# Reading an antibody interface on DndE, swap by swap

The antibody Fv in this study covers a patch of the DNA sulfur modification protein DndE made of an acidic helix start, a proline-rich loop and part of the N-terminal segment. Every complex described here is a computer model, and every binding outcome is a prediction drawn from those models, with nothing measured.

Target sequence: MHPPVDRIKLSQAAKDQLIKLKRITKIATWNVLCRWALYRSLAKPSLPSPVPIPAESNLEMTWQVFGGPIADQLLIALKQRCHNDNHLGTDPDTLATQLRLHLHRGIGYLAGDPKMLKPLT

Starting antibody: VH: QVQLVQSGAEVKKPGASVKVSCKASGYTFYSPGMNWVRQAPRQGLEWMGMIGIDSDYARYAQKFKDRVTMTRDTSTSTVYMELSSLRSEDTAVYYCARSDFYGNVAVMAYWGQGTLVTVSS VL: DIVMTQTPLSLSVTPGQPASISCRSSESLLYGSSYSYLYWYLHKPGQPPQLLIYLASNRASGVPDRFSGSGSGTDFTLKISRVEAEDVGVYYCMQRLKEPYTFGGGTKVEIK

Predicted structure:
């Protein structure tokens, strides 16, 4: 499958939340936390607000590092969510935008309830 | 600074095909898509579809889906739009327009100079 | 397809006077409760289109503050508080909520 972006860049606020999550959950890797963050946001019925999300942190990863062995499943889930949201497009621009919105919202959700990550260990 | 340079004007007969090129320089780090928009004489703007910058994933407006193909050549930073089975109503200026993810969303921010395609009997 | 209807088809404006352009969509352009995926472009003679307004009301970089966008859902307005000679061209609204992304028919703005 073709990736929706070549690199994922995070805001400084999201990086700070992930730092706290690594301490609390003892999950050592950014990409595992980001995968769960994406799924958490995709599971919520509400649409993420198209708010400005800066990319000013030094935390970035390739799509392949982000998705790892489940990269294709994450992309399918994102496309399905876009379709279910009043038939939003699934063109490259829409997927890139929605990925950023869901990922950052999901990081916020996990930071607010980190005990949801216990089953991963 | 992103610049888009398109191939020169074309004159075609009905039933032929045309392939317009769009060469990009000054890439952004985010990889939204390259859109194609046309304007027939005395008509408005019409979105034809788009292709991803980092992949050959393309989305076409249903009106053109059977006749349009968008491709890319990453080695030359060039995107192509090919329209087949040309008719007189396909006479138009064809623009490539690159999206950029700045502000809140991906928007068509950078436009090529346009390519006039004339279809005449 | 979402049909975008612009009025008027043309405007002749005395320099320094206000201008107002209306755009109506056949379906709501709301994304969630607050944001409308509505964009305004200006197509000046001899130039490619340029972005003026994104998400109904946000000015693109370098766009003068005499341009303002408003509206939500299905009804949108672009206002030019004082039209200048450089504002001549055809203005298009465009929706980017659902494929195919569609433009309004255009509003030609001329100076009297």
């Amino acid at each position: 499958m073709h990736p929706p972006v070549d690199r994922i860049k995070l805001s400084q606020a999201a990086k700070d939340q992930l730092i706290k999550l690594k301490r609390i959950t003892k999950i050592a890797t950014w990409n595992v936390l980001c995968r769960w963050a994406l799924y958490r946001s995709l599971a919520k019925p509400s649409l993420p607000s198209p708010v400005p999300i800066p990319a000013e942190s030094n935390l970035e990863m390739t799509w392949q590092v982000f998705g790892g062995p489940i990269a294709d499943q994450l992309l399918i889930a994102l496309k399905q969510r876009c379709h279910n949201d009043n038939h939003l497009g699934t063109d490259p621009d829409t997927l890139a935008t929605q990925l950023r919105l869901h990922l950052h919202r999901g990081i916020g959700y996990l930071a607010g309830d980190p005990k949801m990550l216990k089953p991963l260990t | 600074q992103v610049q888009l340079v398109q191939s020169g004007a074309e004159v075609k007969k009905p039933g032929a095909s045309v392939k317009v090129s769009c060469k990009a320089s000054g890439y952004t780090f985010y990889s939204p898509g390259m859109n194609w928009v046309r304007q027939a004489p005395r008509q408005g703007l019409e979105w034809m579809g788009m292709i991803g910058i980092d992949s050959d994933y393309a989305r076409y407006a249903q009106k053109f889906k059977d006749r349009v193909t968008m491709t890319r050549d990453t080695s030359t930073s060039t995107v192509y739009m090919e329209l087949s089975s040309l008719r007189s109503e396909d006479t138009a200026v064809y623009y490539c327009a690159r999206s950029d993810f700045y502000g809140n969303v991906a928007v068509m921010a950078y436009w090529g100079q346009g390519t006039l395609v004339t279809v005449s009997s | 397809d979402i049909v975008m209807t612009q009025t008027p088809l043309s405007l002749s404006v005395t320099p320094g006077q206000p201008a107002s352009i209306s755009c109506r969509s056949s379906e709501s352009l709301l994304y969630g409760s607050s944001y409308s995926y509505l964009y305004w472009y200006l197509h000046k003679p001899g130039q490619p289109p340029q972005l003026l307004i994104y998400l109904a009301s946000n000015r693109a970089s370098g766009v003068p503050d005499r341009f303002s966008g408003s509206g939500s859902g299905t009804d949108f307005t672009l206002k030019i508080s004082r039209v200048e000679a450089e504002d001549v061209g055809v203005y298009y609204c465009m929706q980017r909520l659902k494929e195919p992304y569609t433009f309004g028919g255009g509003t030609k703005v001329e100076i009297k």

Positions are numbered sequentially along each chain, without a standard antibody scheme. Antibody residues are marked VH or VL. At the outset, both chains gather around target D91 and D93, VL tyrosines lie against target P50, and CDR-H2 reaches target H2 and D6. Each candidate is built on the baseline, the best design so far, and compared with it.

## The acidic helix start and its flanks

The first candidate swaps VL Y to R at position 101. Its predicted effect on binding, judged against the baseline, is an improvement. The CDR-L3 tyrosine hydrogen-bonds to target D91 and T94, whereas arginine forms salt bridges with D91 and D93. VL R96 gives up its own bridges to those aspartates and bonds to target T94, so position 101 may be the better place from which to offer a positive charge. The swap joins the baseline.

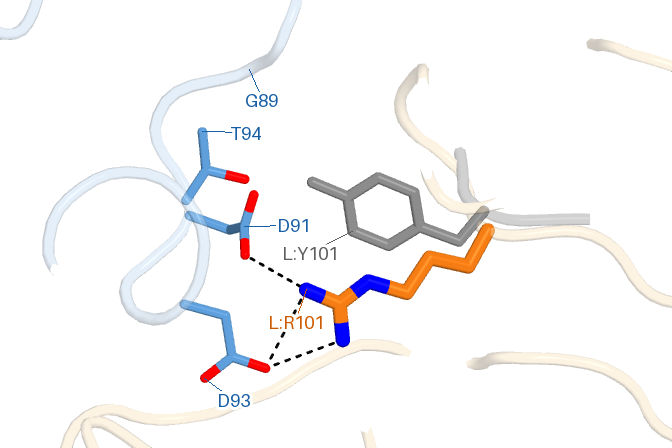
VL Y to R at position 101 beside target D91, D93 and T94, with the old side chain gray, the new one orange and target residues blue. Dashes in these pictures mark polar contacts in a single prediction; the text goes by what most predictions agree on, which may be fewer bonds.

Next come VH D to Y at position 54 and VH V to H at position 105. Against the baseline, this candidate loses on predicted affinity. In CDR-H2, tyrosine removes a negative charge near target D6 but also a hydrogen bond to its backbone. In CDR-H3, histidine trades valine's contact with target T97 for a bond to the backbone of target P50. Either trade could be the costly one.

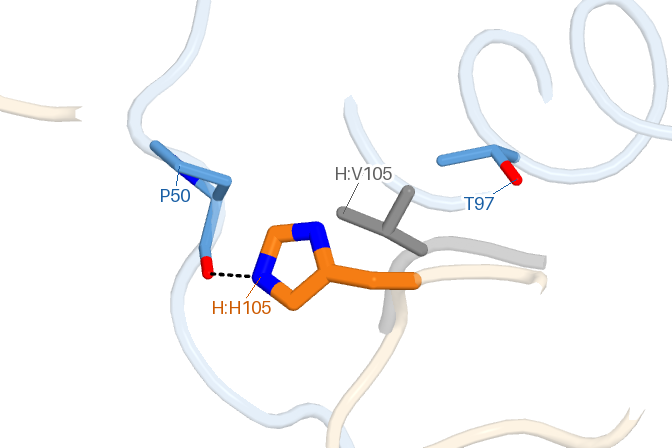
VH V to H at position 105, with target P50 and T97.

VH Y to E at position 30 is paired with VL R to N at position 101. The modelled binder is likely far looser than the baseline. It cannot be placed reliably, so only the old contacts offer clues: the CDR-H1 tyrosine rests on target K9 and bonds to its backbone, while the arginine pairs with target D91 and D93. Neutral asparagine cannot form those salt bridges, which may be part of the loss.

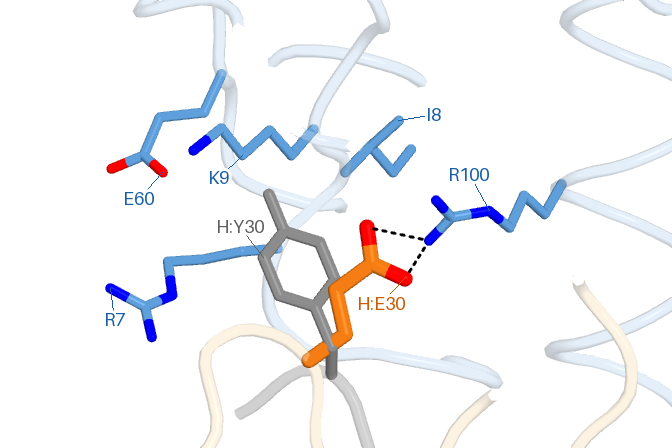
VH Y to E at position 30, with target R7, K9 and E60.

Another candidate combines VH D to Y at position 54 with VH A to L at position 106. Its computed affinity shows a steep decline from the baseline, and its position on the target is uncertain. The CDR-H3 alanine sits against target D93, its backbone bonded to target T97. Leucine may crowd that arrangement, though the tyrosine could also contribute.

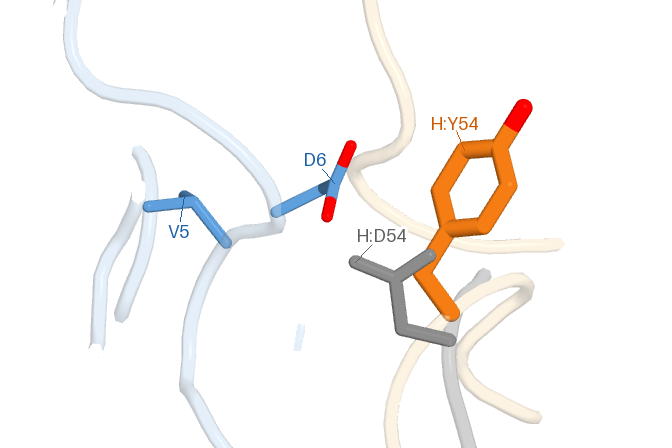
VH D to Y at position 54, overlaid on the earlier design's pose near target V5 and D6.

## Along the proline-rich loop

VH V to P at position 105 is tried alone, and the model predicts impaired binding. Proline leaves target T97 for V51 and P52. Elsewhere, VH F101 loses target A96 and VH D54 moves from target D6 to H2, while VH I53 gains target V5. With gains and losses mixed, the contacts give no clear cause.

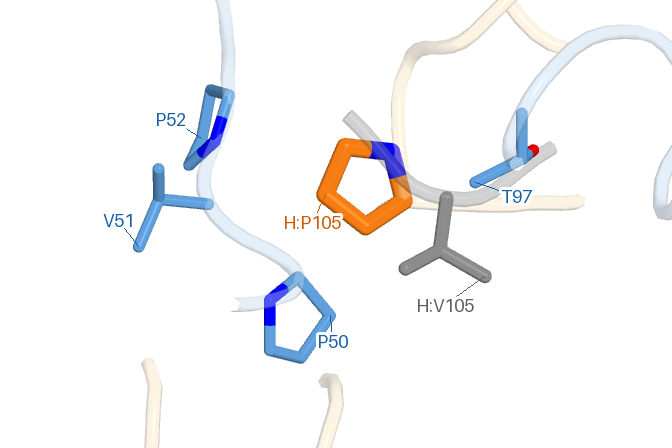
VH V to P at position 105, with target V51, P52 and T97.

The effect of VH M to V at position 50 with VH N to I at position 104 is a predicted reduction in binding. Methionine in CDR-H2 spans target D91, P92 and D93, but the shorter valine reaches only D91. Asparagine in CDR-H3 hydrogen-bonds to target R100 and the backbone of target V51 and I53. Isoleucine offers only nonpolar contact with target P50, T97 and L101. Lost reach and lost bonds both plausibly matter.

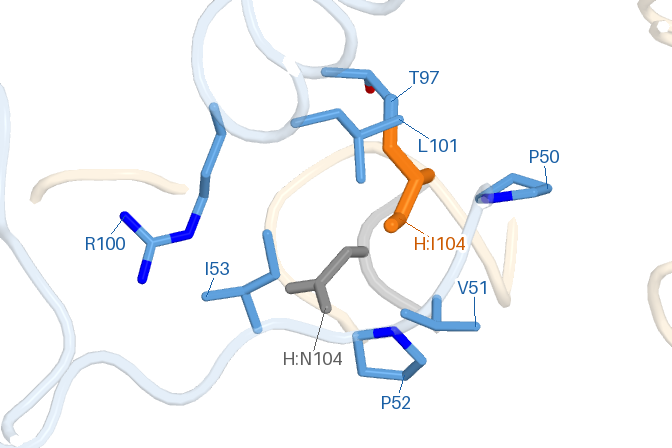
VH N to I at position 104, with target P50, V51, I53 and R100.

With VH D to Y at position 54 and VL Y to D at position 31, the candidate loses heavily to the baseline on predicted affinity. No dependable pose emerges. The CDR-L1 tyrosine normally nestles among target L47, P50, L88 and Q98, bonding to Q98 and the backbone of P48. A small, charged aspartate seems ill suited to that largely nonpolar site, although its effect is not isolated.

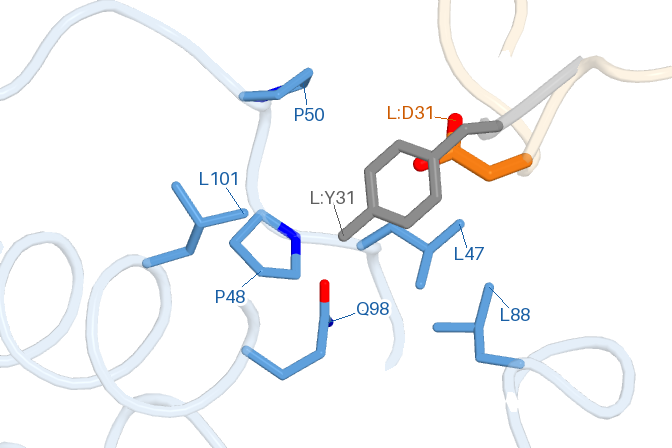
VL Y to D at position 31, overlaid on the earlier design's pose among target L47, P50, L88 and Q98.

## The helix and the loops beside it

VH R to F at position 59 comes with VL E to D at position 99. The prediction is a binder likely looser than the baseline. Phenylalanine in CDR-H2 touches target D91 as arginine does, and the CDR-L3 aspartate leaves a negative charge near that same residue. Removing a positive charge beside an acidic patch may hurt, even though VL R96 regains its salt bridge to target D91.

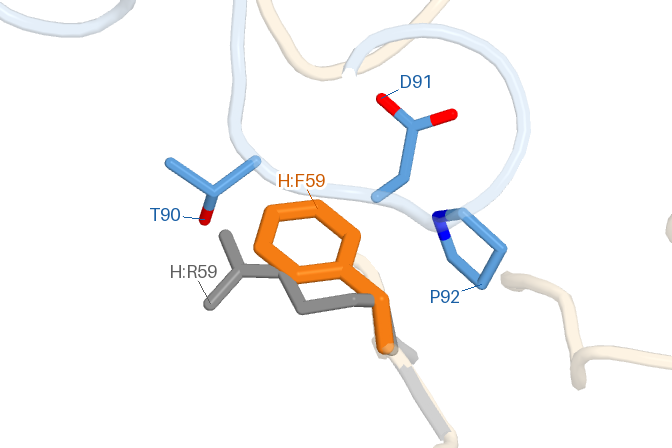
VH R to F at position 59, with target T90, D91 and P92.

For VH S to T at position 99, computed affinity declines from the baseline. This CDR-H3 residue keeps its hydrogen bond to target D93 and now also presses against it, while VH V105 loses target T97. The extra methyl group may nudge the loop out of place.

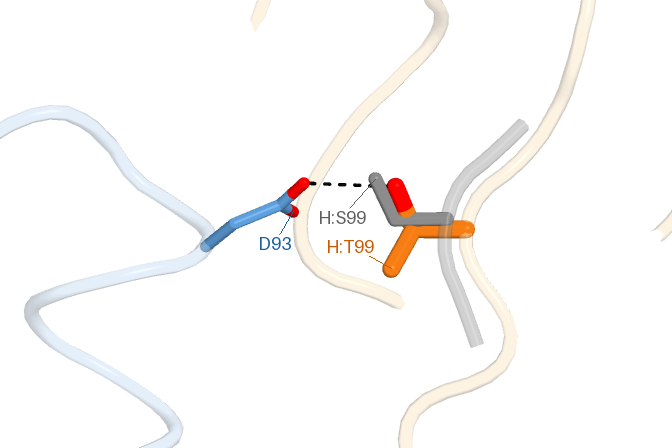
VH S to T at position 99, with target D93.

For VL L to W at position 97 and VL K to R at position 98, both in CDR-L3, the model returns impaired binding. Tryptophan makes fuller contact with target L88 than leucine does, and arginine, like lysine, only grazes target N86 and H87. These contacts do not explain the decline.

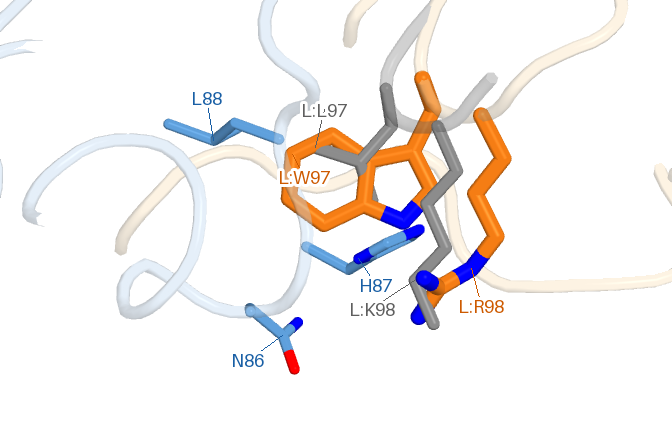
VL L to W at position 97 and K to R at position 98, with target N86, H87 and L88.

The predicted effect of VH A to V at position 106 is a reduction in binding. Valine still touches target D93, but the backbone hydrogen bond to target T97 disappears, as does the contact between VH P32 and target D93. With CDR-H3 seated as it is in this baseline, added bulk appears to disturb its fit against the helix.

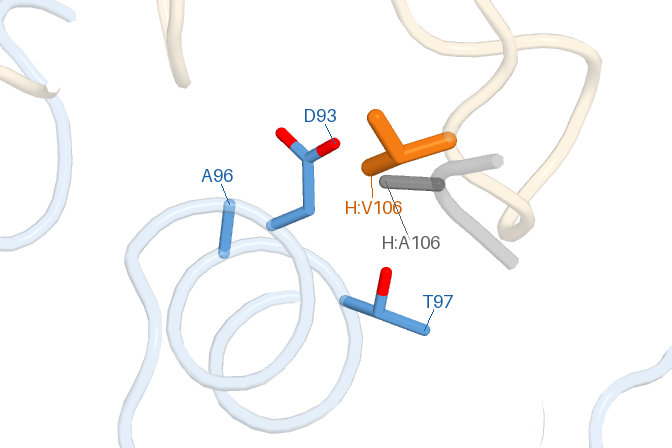
VH A to V at position 106, with target D93, A96 and T97.

The candidate with VH N to L at position 104 and VL E to D at position 99 loses on modelled affinity. Leucine contacts target P50 and T97, and its backbone bonds to T97, but asparagine's bonds to target V51, I53 and R100 are gone. VL D99 stays near the like-charged target D91, and VH Y57 loses its hold on target H2 and T90. Both nonpolar replacements at VH 104 suggest that asparagine's bonds matter, though neither is tested alone.

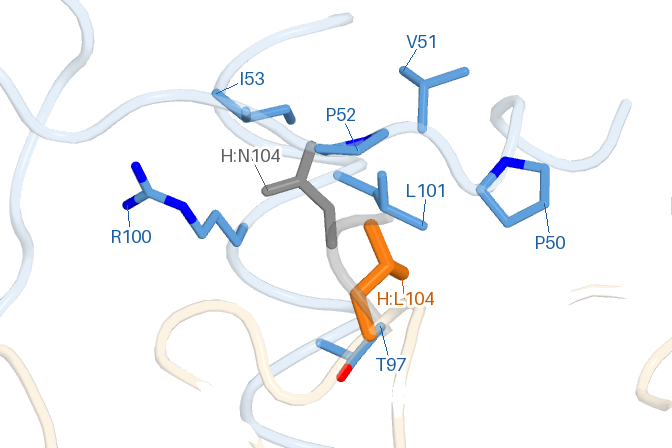
VH N to L at position 104, with target P50, I53, T97 and R100.

## Where the VH loops meet the N-terminal segment and its neighbours

VH P to K at position 32 accompanies VH I to L at position 53. Binding is expected to be looser than the baseline's. The CDR-H1 proline lies against target D93 and A96, whereas lysine finds no lasting partner despite the nearby acids. Neither isoleucine nor leucine in CDR-H2 engages the target consistently, and VH V105 loses target T97. Losing proline's fit or rigidity is a plausible cause.

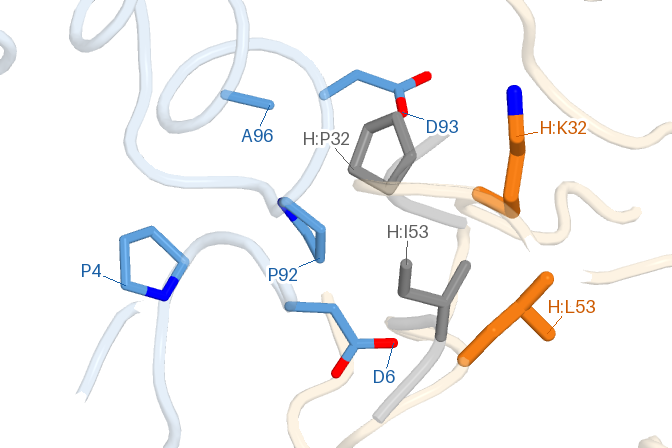
VH P to K at position 32 and I to L at position 53, with target D6, D93 and A96.

VH I to T at position 53 is combined with VH V to P at position 105. Computed affinity improves over the baseline. The antibody shifts on the target, and threonine bonds to the backbone of target P3 while touching P3, V5 and D6. Proline meets target P50, V51 and T97, and VH Y57 gains a bond to the backbone of target D91.

Since the proline alone is unfavorable, threonine appears to make the difference in this pairing, perhaps by anchoring the shifted pose. Whether it would help without proline is untested. Both swaps join the baseline.

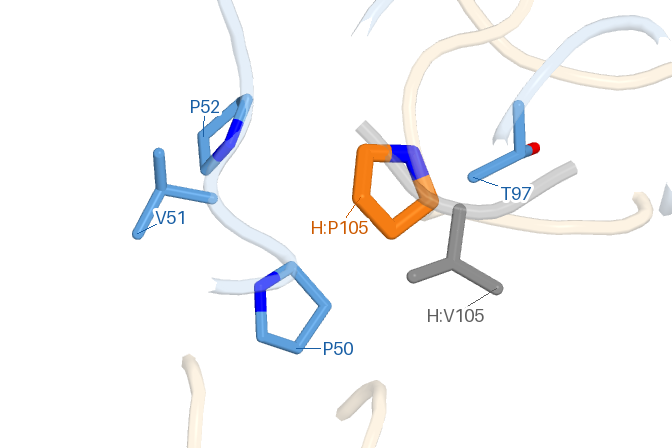
VH V to P at position 105, with target P50, V51 and T97.

For VH A to I at position 106 with VH V to I at position 107, the model predicts improved binding. In the shifted baseline, alanine has no stable target contact, and the longer isoleucine reaches target P52. Position 107 stays against target D93, and VH R59 gains a bond to target T90. The new pose may explain why bulk at VH 106 is now acceptable, but neither swap can be credited alone. Both are carried forward.

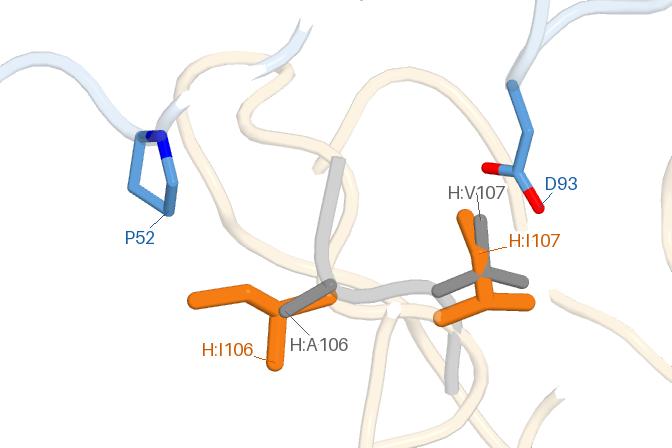
VH A to I at position 106 and V to I at position 107, with target P52 and D93.

The effect of VH S to I at position 31 with VH S to R at position 99 is a predicted reduction in binding. Position 31 in CDR-H1 only brushes target D6 either way. Arginine replaces serine's hydrogen bond with a salt bridge to target D93 and bonds to its backbone and to target T97. These richer contacts do not account for the result, although burying a large charged group may carry a cost.

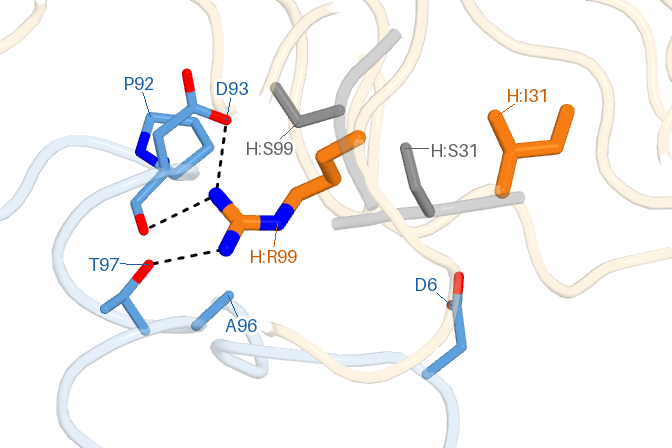
VH S to I at position 31 and S to R at position 99, with target D6, D93 and T97.

Carrying VH D to Y at position 54 and VH S to T at position 99, the next candidate loses to the baseline on predicted affinity. Tyrosine lies against target H2 and P3 but gives up aspartate's hydrogen bond to H2. Threonine again adds bulk at target D93, and VH R59 loses its bond to target T90. The added surface contact may not repay the lost bonds.

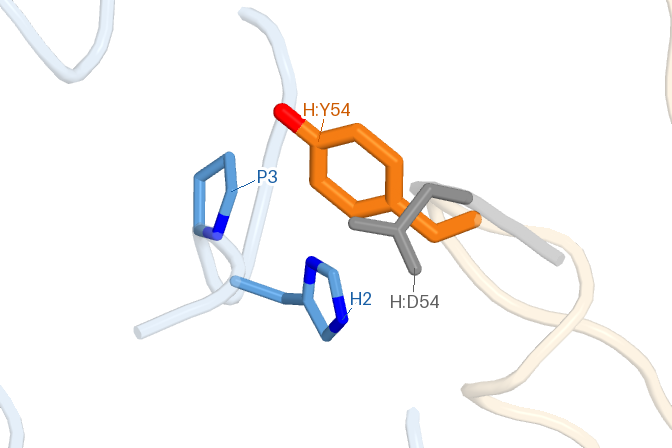
VH D to Y at position 54, with target H2 and P3.

## The whole interface

The best design carries VL R101 together with VH T53, P105, I106 and I107. It is predicted to bind far better than the starting antibody, and its interface is modelled with confidence.

Final antibody: VH: QVQLVQSGAEVKKPGASVKVSCKASGYTFYSPGMNWVRQAPRQGLEWMGMIGTDSDYARYAQKFKDRVTMTRDTSTSTVYMELSSLRSEDTAVYYCARSDFYGNPIIMAYWGQGTLVTVSS VL: DIVMTQTPLSLSVTPGQPASISCRSSESLLYGSSYSYLYWYLHKPGQPPQLLIYLASNRASGVPDRFSGSGSGTDFTLKISRVEAEDVGVYYCMQRLKEPRTFGGGTKVEIK

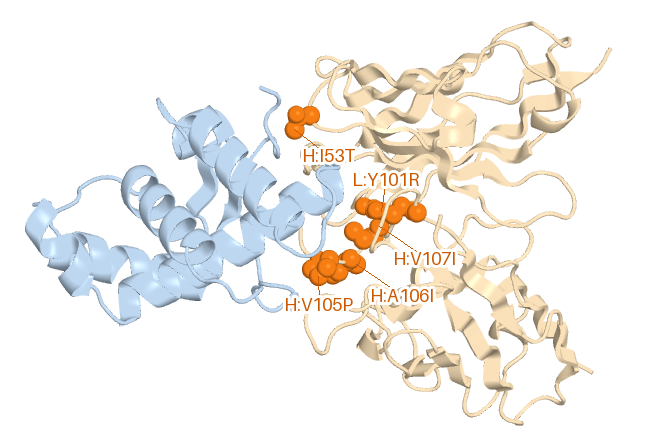
The final complex, with the target pale blue, the antibody pale orange and side chains that differ from the start as orange spheres.

At the acidic helix start, the predictions favor a well-placed positive charge: arginine at VL 101, which pairs with target D91 in the final model. Around target D93 they favor a small hydrogen-bonding serine at VH 99, with methionine at VH 50 and isoleucine at VH 107 alongside. Positive charge is no general remedy, since candidates with lysine at VH 32 or arginine at VH 99 fall behind.

Along the proline-rich loop, the favored design uses rings and nonpolar surfaces, with VL Y31 on target P50 and VH P105 and I106 on target P52. It keeps the polar VH N104 to bond with target R100 and the loop's backbone. At the N-terminal segment it uses short polar side chains, with VH T53 bonding to the backbone of target P3 and VH D54 to target H2.

The predictions argue against enlarging VH 99. On the weaker evidence of paired swaps, they also discourage tyrosine at VH 54, nonpolar residues at VH 104, and acids in place of VH Y30 or VL Y31. Preferences in CDR-H3 depend on context: proline at VH 105 is favored together with VH T53, and a larger side chain at VH 106 only in the shifted pose, alongside VH I107.